Q: The target is YjbR protein, from Actinomycetota, and the binder is a 91-residue minibinder.
Target sequence: MATAQELYDDLIAEHLTRPEVSVGRMLHADGLKVGGKVYAFFSRDRVVLKLPAARAGELVGEGTAEVVRMGSRQMREWVALREPDEVVWRSLMEEAASYVESLGR
Starting binder sequence: MPEDLASLSPEERQAFLDAFVRAADRMGRLELLLPRFPRLERIVRNARGDDALEEVFDELRRIFGPEFPEFRRLFEEEFERLRREARRRRQ

Structure prediction before any mutation:
């Protein structure tokens, strides 16, 4: 059974085949960037994604994702996915890449 | 600016962390802070010794690079504001 880290590693390998996507290395997190901006990273067995606020709210409300916070601040355009699910993670990572790429006009 | 983090109360440590977020937000750079914030939070909350402040600012320099001086200026502004607000609420 694939771990969350193994699923994330597999999915980022797919994303890195795209010339506009790059990896940023950090101490305990590998992040994917498009247009110089991070759209996905992995931390504490969760993939963390940047999505439009309305979309993030839907995913939290239906229980697919969890809220992301920095201190007392809710990051309204970010969600965390804990349960590895290849179909869900593949789809949402693509949504995040597209969203962040669209912000880089 | 405090001399070391060990002297801050838990409430002051929370204000210190909130000021990071406020400063990064004002710069439009929250995405640089987000992946590194858990480590910073741990250092600030658990500080017991003299070197924790230096460790925090070394990490912030890595995060913000040439933008670190602007971040520091905004951070000092936000931290002073949050401390002042706490005092005003007690009156």
């Amino acid at each position: 059974m694939a771990t969350a880290q193994e699923l994330y590693d597999d999915l980022i390998a797919e994303h890195l085949t795209r010339p506009e996507v790059s990896v940023g290395r950090m101490l305990h997190a590998d992040g994917l960037k498009v247009g110089g901006k991070v759209y996905a990273f992995f931390s504490r067995d969760r993939v963390v994604l940047k999505l439009p606020a309305a979309r993030a709210g839907e995913l939290v409300g239906e229980g697919t994702a969890e809220v992301v916070r920095m201190g007392s601040r809710q990051m309204r355009e970010w969600v965390a996915l804990r349960e590895p699910d290849e179909v869900v993670w593949r789809s949402l990572m693509e949504e995040a890449a597209s969203y962040v790429e669209s912000l880089g006009r | 600016m405090p001399e070391d983090l060990a002297s801050l109360s838990p409430e002051e440590r929370q204000a210190f962390l909130d000021a990071f977020v406020r400063a990064a937000d004002r710069m439009g750079r929250l995405e640089l802070l987000l992946p590194r914030f858990p480590r910073l939070e741990r250092i600030v909350r658990n500080a017991r010794g003299d070197d924790a402040l230096e460790e925090v600012f070394d990490e912030l320099r890595r995060i913000f690079g040439p933008e670190f001086p602007e971040f520091r200026r905004l951070f000092e502004e936000e931290f002073e504001r949050l401390r002042r607000e706490a005092r005003r609420r007690r009156q």
Whether an edit helps or hurts binding is judged here by computation, from how a structure prediction model rated the modelled interface, and the structures are computed too; nothing was measured. The first candidate is L33D, on the binder's helix 2. What does it do?

A: It is predicted to bind worse, so L33 stays. In the template, L33 packs against the target's M70. With D33 the model settles on no reliable placement, so no new contacts can be read. A likely reason is that a charged side chain is a poor partner for the nonpolar M70.

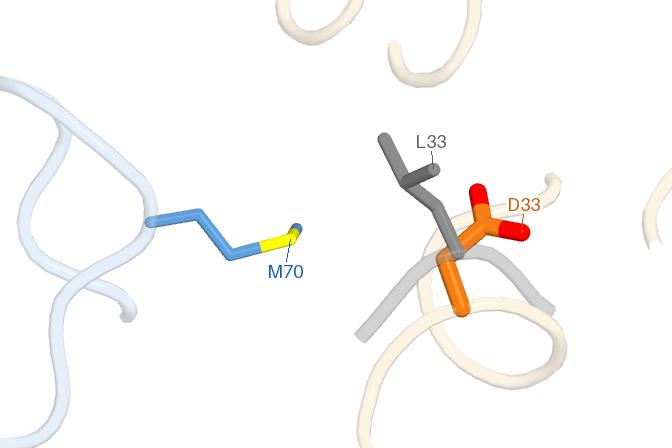
L33D, with the variant laid onto the earlier design's pose: old side chain gray, new one orange, and the target's M70 blue. These views use one predicted model apiece and draw its polar contacts as dashes; the description keeps to bonds found in a majority of the models.

Q: Next is E31S, two positions earlier on the same helix. How does it fare?

A: It is expected to make little difference, and the template keeps E31. The glutamate forms a salt bridge with the target's K37, while S31 has no lasting contact with the target. Serine carries no charge, so the salt bridge is gone, yet the prediction hardly moves. That pairing probably adds little in this pose.

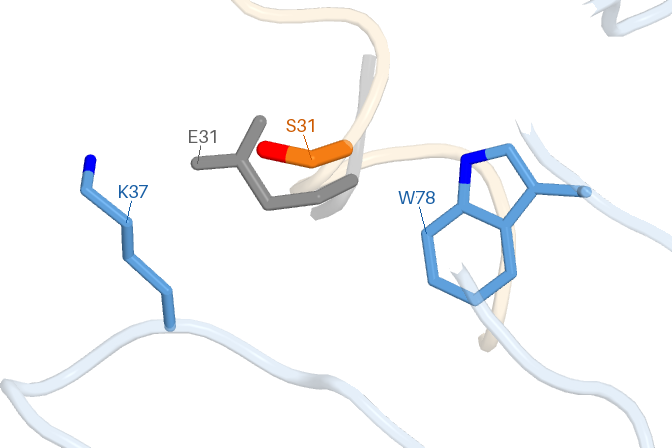
E31S, drawn with the target's K37 and W78.

Q: What about R36H, also on helix 2?

A: This one is expected to help, and H36 joins the template. Both the old arginine and the new histidine pack on the target's M26. The one recorded change lies elsewhere: the binder's E31 now sits near the target's E77, a pairing of like charges that should not help by itself. The contacts therefore don't explain the gain.

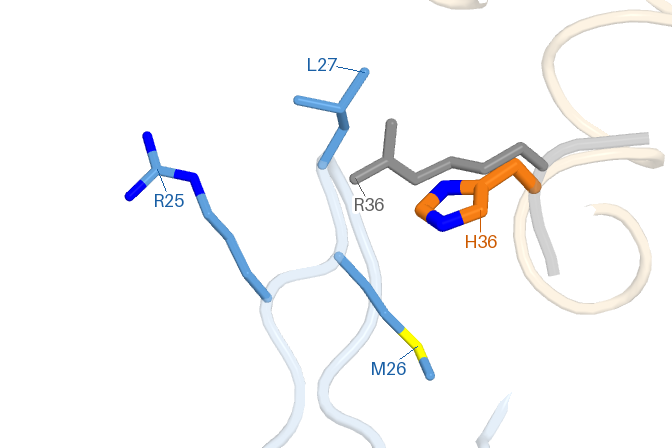
R36H, drawn with the target's R25, M26 and L27.

Q: With H36 in place, the candidate is E31D. Does the shorter acid work?

A: It is predicted to bind worse, so E31 remains. In the current template, E31 packs on the target's K50 and W78 and forms a salt bridge with K50. D31 packs on V38 and F41 instead, in a different pose, and the salt bridge is lost. Aspartate has the same charge but a shorter side chain, which may be why the link to K50 isn't kept.

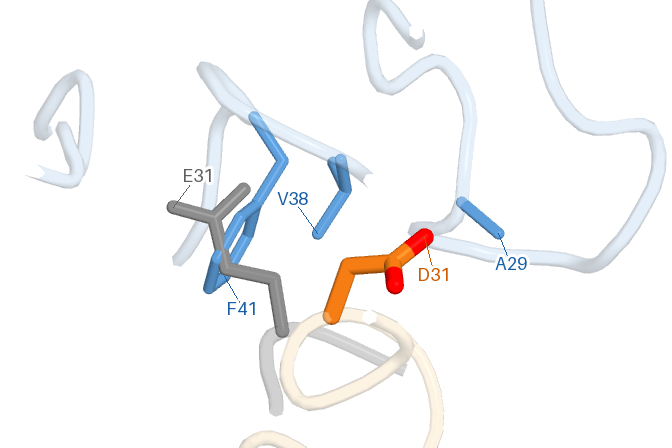
E31D, with the old binder laid onto the new pose and the target's A29, V38 and F41 drawn.

Q: The next edit is F37V, still on helix 2. What happens?

A: It is expected to hurt badly, and F37 is retained. The phenylalanine packs on the target's M70 and G71. For V37 the model offers no placement it trusts. Valine is smaller and not aromatic, so it probably covers too little of this surface.

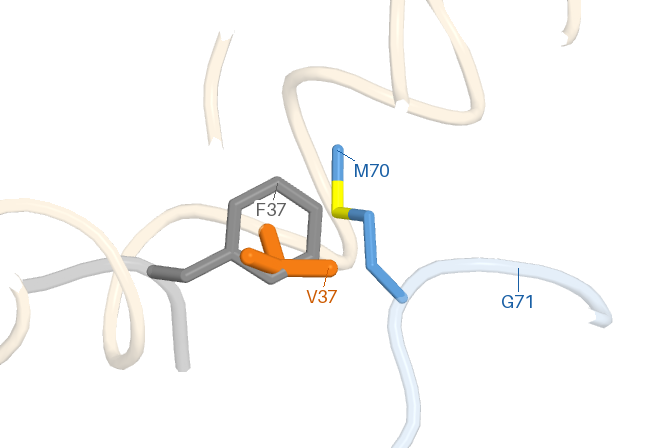
F37V, drawn with the target's M70 and G71.

Q: Moving to helix 1, the candidate is V21F. Is a larger nonpolar side chain welcome there?

A: No: binding is predicted to be much worse, and V21 stays. Valine packs on the target's M70 and R73, but the model finds no dependable pose with F21. The added bulk may be more than the space allows.

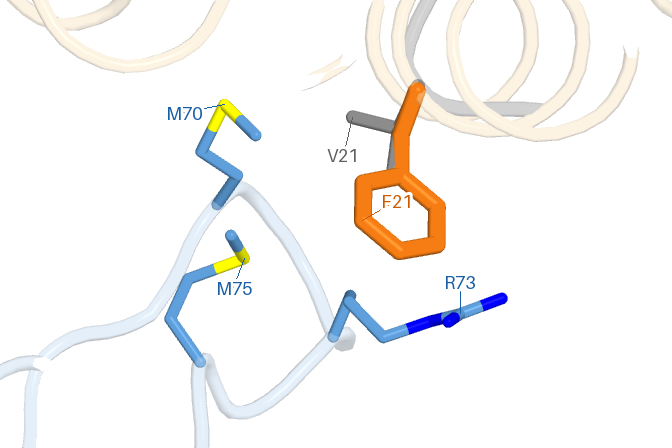
V21F, with the variant laid onto the earlier design's pose and the target's M70, R73 and M75 drawn.

Q: The same position can also take a charge. What does V21E do, with the target's R73 nearby?

A: It too is expected to hurt a great deal, and the template is unchanged. V21's packing on M70 and R73 gives way to an uncertain pose, so there is no sign of a dependable salt bridge. Glutamate is both larger than valine and charged, and either property could be at fault.

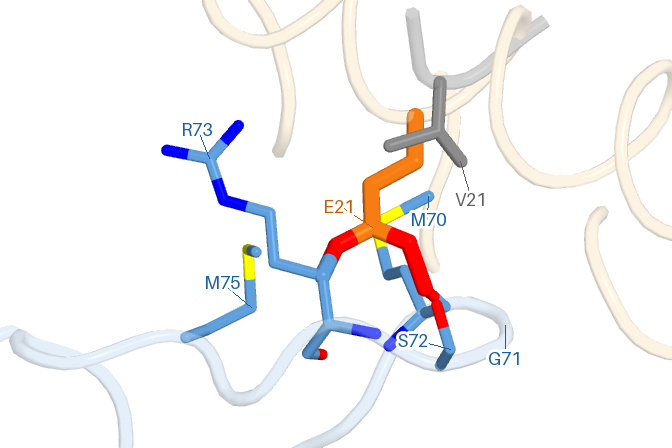
V21E, drawn with the target's M70, G71, S72, R73 and M75.

Q: Back on helix 2, the edit is P35V. What is its effect?

A: It is predicted to bind better, so V35 enters the template beside H36. P35 packs on the target's F41, whereas V35 packs on both F41 and M26. The like-charge approach of the binder's E31 to the target's E77 also disappears. The wider nonpolar contact may account for some of the gain.

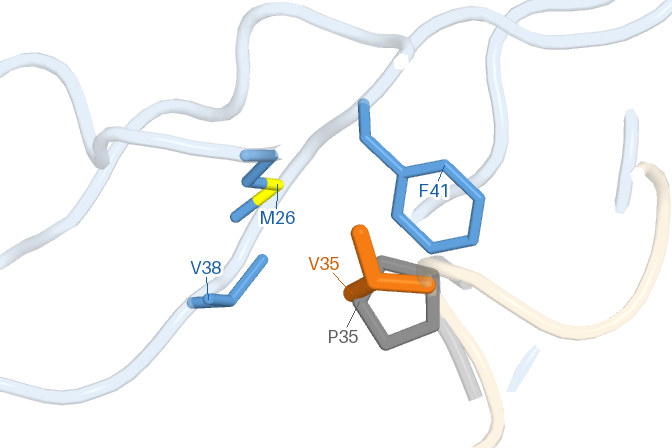
P35V, drawn with the target's M26, V38 and F41.

Q: Its neighbor is the next candidate, L34F. Does an aromatic ring improve on leucine?

A: It is predicted to bind about as well as the template, which keeps L34. Leucine packs on the target's F41, M70, M75 and W78. F34 holds on to F41 and M70, gives up M75 and W78, and picks up S43 and V68 in a different pose. The gains and losses seem roughly to cancel.

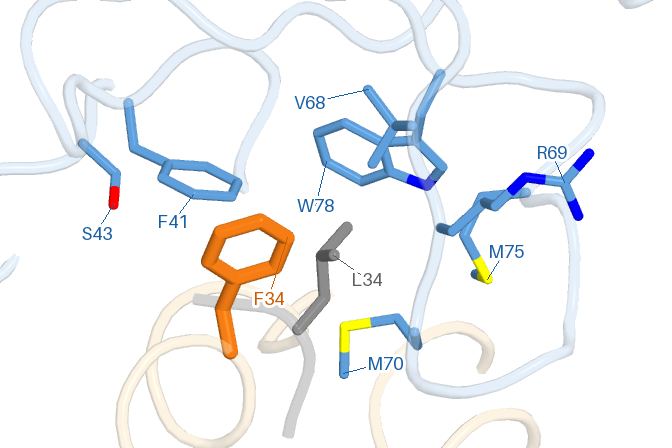
L34F, drawn with the target's F41, S43, V68, R69, M70, M75 and W78.

Q: Further along helix 2, R42E reverses a charge. Does that matter?

A: No real change is expected, and R42 stays. Neither the arginine nor the glutamate makes a lasting contact with the target, which fits the flat result.

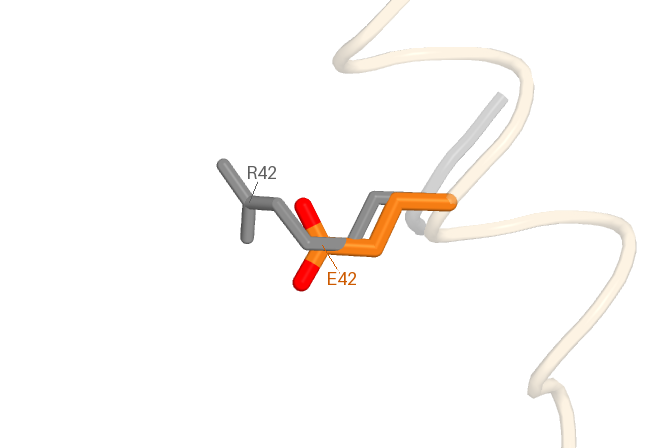
R42E, with no target residue close enough to be drawn.

Q: R39S removes a long, charged side chain from the same helix. What is the result?

A: Binding is predicted to stay about level, and the template keeps R39. Arginine packs on the target's H28 and hydrogen-bonds to it, and S39 is modelled doing both as well. Since those contacts survive, the positive charge is probably not essential here.

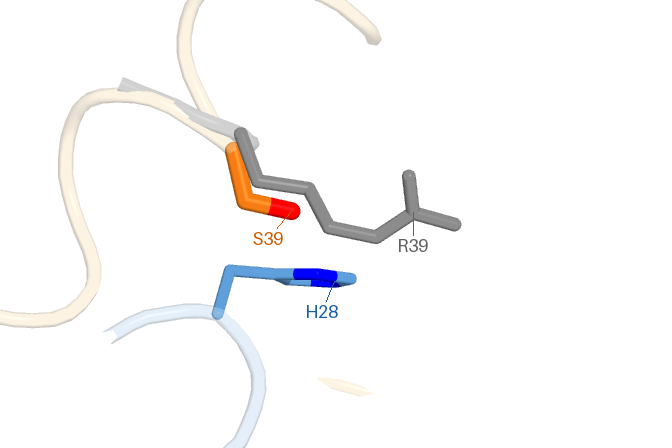
R39S, drawn with the target's H28.

Q: Position 31 comes up again, now as E31H in the template with V35 and H36. How does histidine do?

A: It is expected to hurt severely, so E31 is kept. The glutamate packs on the target's K50 and W78 and has a salt bridge with K50; H31 leaves the model without a credible pose. Giving up the negative charge beside K50 is a plausible cause. The earlier, neutral E31S was tried in another pose, where E31 faced K37 instead.

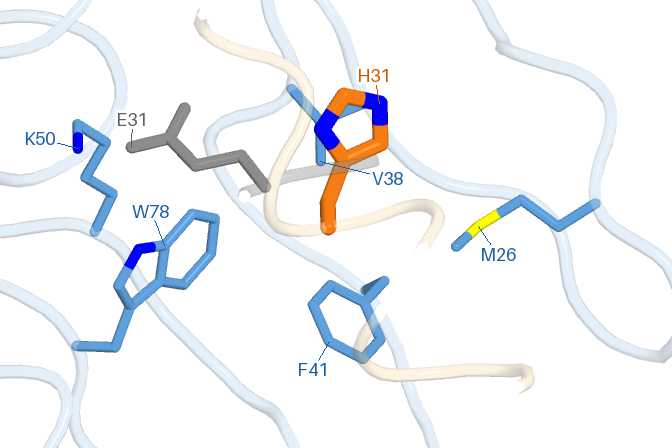
E31H, drawn with the target's M26, V38, F41, K50 and W78.

Q: V21I adds only a little bulk on helix 1. Is that tolerated?

A: It is predicted to bind worse, and V21 remains. I21 still packs on the target's M70 and R73, just as valine does. What goes missing is nearby: the binder's D18 no longer hydrogen-bonds to the backbone of the target's S72. The slightly larger side chain may disturb that neighboring contact.

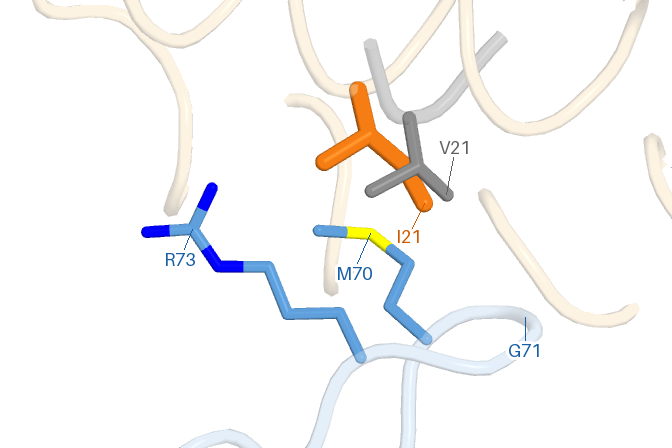
V21I, drawn with the target's M70, G71 and R73.

Q: V21E returns, this time in the template carrying V35 and H36. Does the changed background rescue it?

A: No, a large loss is expected again, and V21 stays. This time E21 packs on the target's M70 and R73 and does form a salt bridge with R73. But the pose shifts, and other contacts rearrange. D18 trades its hydrogen bond with S72's backbone for a salt bridge with R73, D25 loses its own salt bridge with R73, and E31 packs on V38 rather than K50. The new charge pair may simply compete for an arginine that D25 already engages.

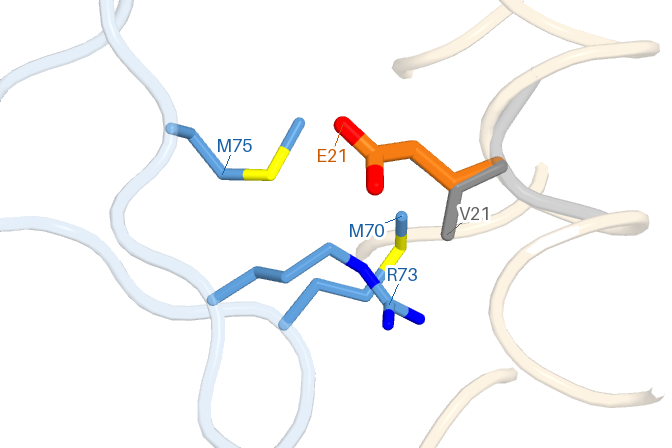
V21E in the later template, with the old binder laid onto the new pose and the target's M70, R73 and M75 drawn.

Q: The next candidate is P38F, on helix 2. What does the aromatic side chain do?

A: It is expected to help, and F38 is carried forward with V35 and H36. P38 packs only on the target's R44, while F38 reaches R44, V68 and R69. H36 also gains a hydrogen bond to the backbone of L27. Against that, V35 loses its packing on M26 and F37 its packing on G71. The larger side chain's broader contact probably outweighs those losses.

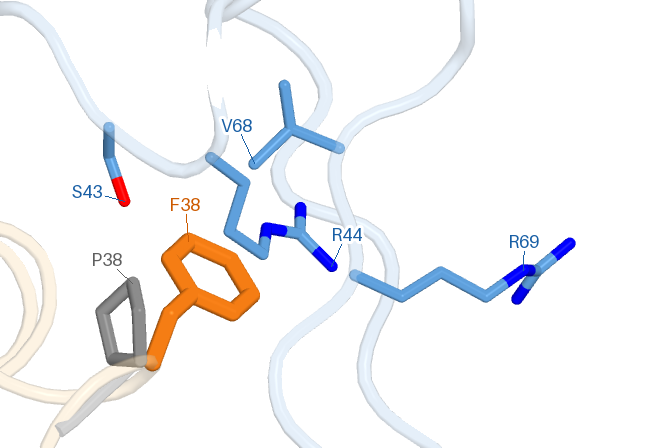
P38F, drawn with the target's S43, R44, V68 and R69.

Q: Would a nonpolar side chain without the ring do as well? The edit is F38L.

A: It is predicted to bind worse, so F38 stays. L38 still packs on the target's R44 but loses V68 and R69. Leucine is smaller and not aromatic, so it likely covers less of the surface that F38 reaches.

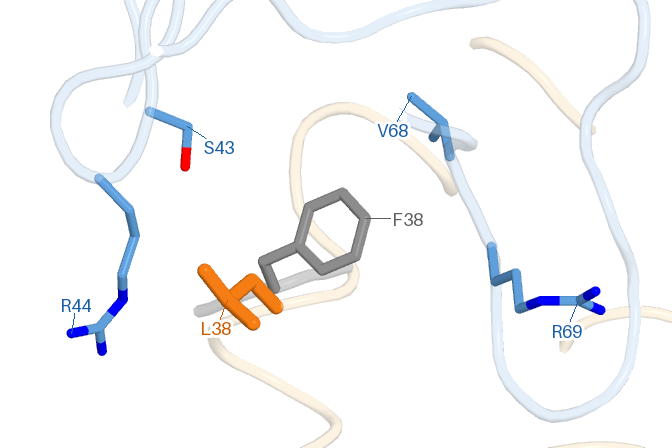
F38L, drawn with the target's S43, R44, V68 and R69.

Q: Which design comes out on top?

A: The best is the template with R36H, P35V and P38F, predicted to bind far better than the starting design.
Final binder sequence: MPEDLASLSPEERQAFLDAFVRAADRMGRLELLLVHFFRLERIVRNARGDDALEEVFDELRRIFGPEFPEFRRLFEEEFERLRREARRRRQ

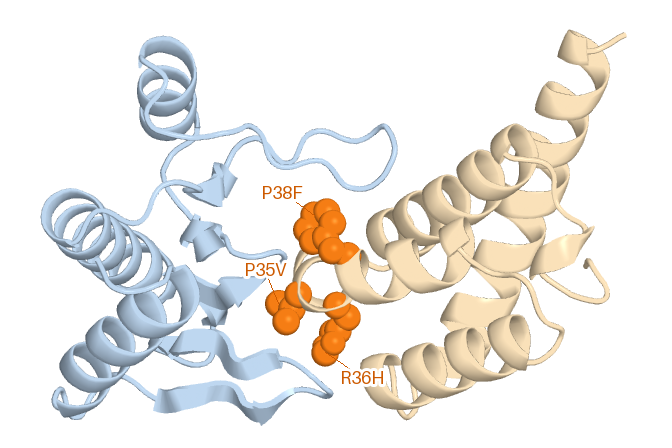
The whole final complex, with the target pale blue, the binder pale orange, and the side chains that differ from the start shown as orange spheres.

Q: What, then, does this target want from a binder?

A: The predictions favor a nonpolar face on helix 2, set against the target's M70, F41 and W78. L33 should not become aspartate, and F37 should not shrink to valine. Position 34 accepts leucine or phenylalanine about equally. At 35, valine is favored over proline, and at 38 phenylalanine is favored over both proline and leucine, probably because it spans R44, V68 and R69.

Position 21 on helix 1 calls for a small nonpolar side chain. Isoleucine, phenylalanine and glutamate are all larger than valine, and all are predicted to do worse. A salt bridge with R73 doesn't save the glutamate.

Charge appears useful at the edges. In the final model, D25 pairs with R73, D18 hydrogen-bonds to S72's backbone, and E31 pairs with K50, though neither aspartate was itself tested. Glutamate is the safest choice at 31: aspartate and histidine are both expected to hurt once it faces K50, although serine was neutral in the starting pose.

Histidine is favored over arginine at 36, for reasons the contacts leave open. Positions 39 and 42 look tolerant, with serine and glutamate, respectively, changing little. The main things to avoid are a charge facing M70, extra bulk at 21, and lost nonpolar coverage at 37 or 38.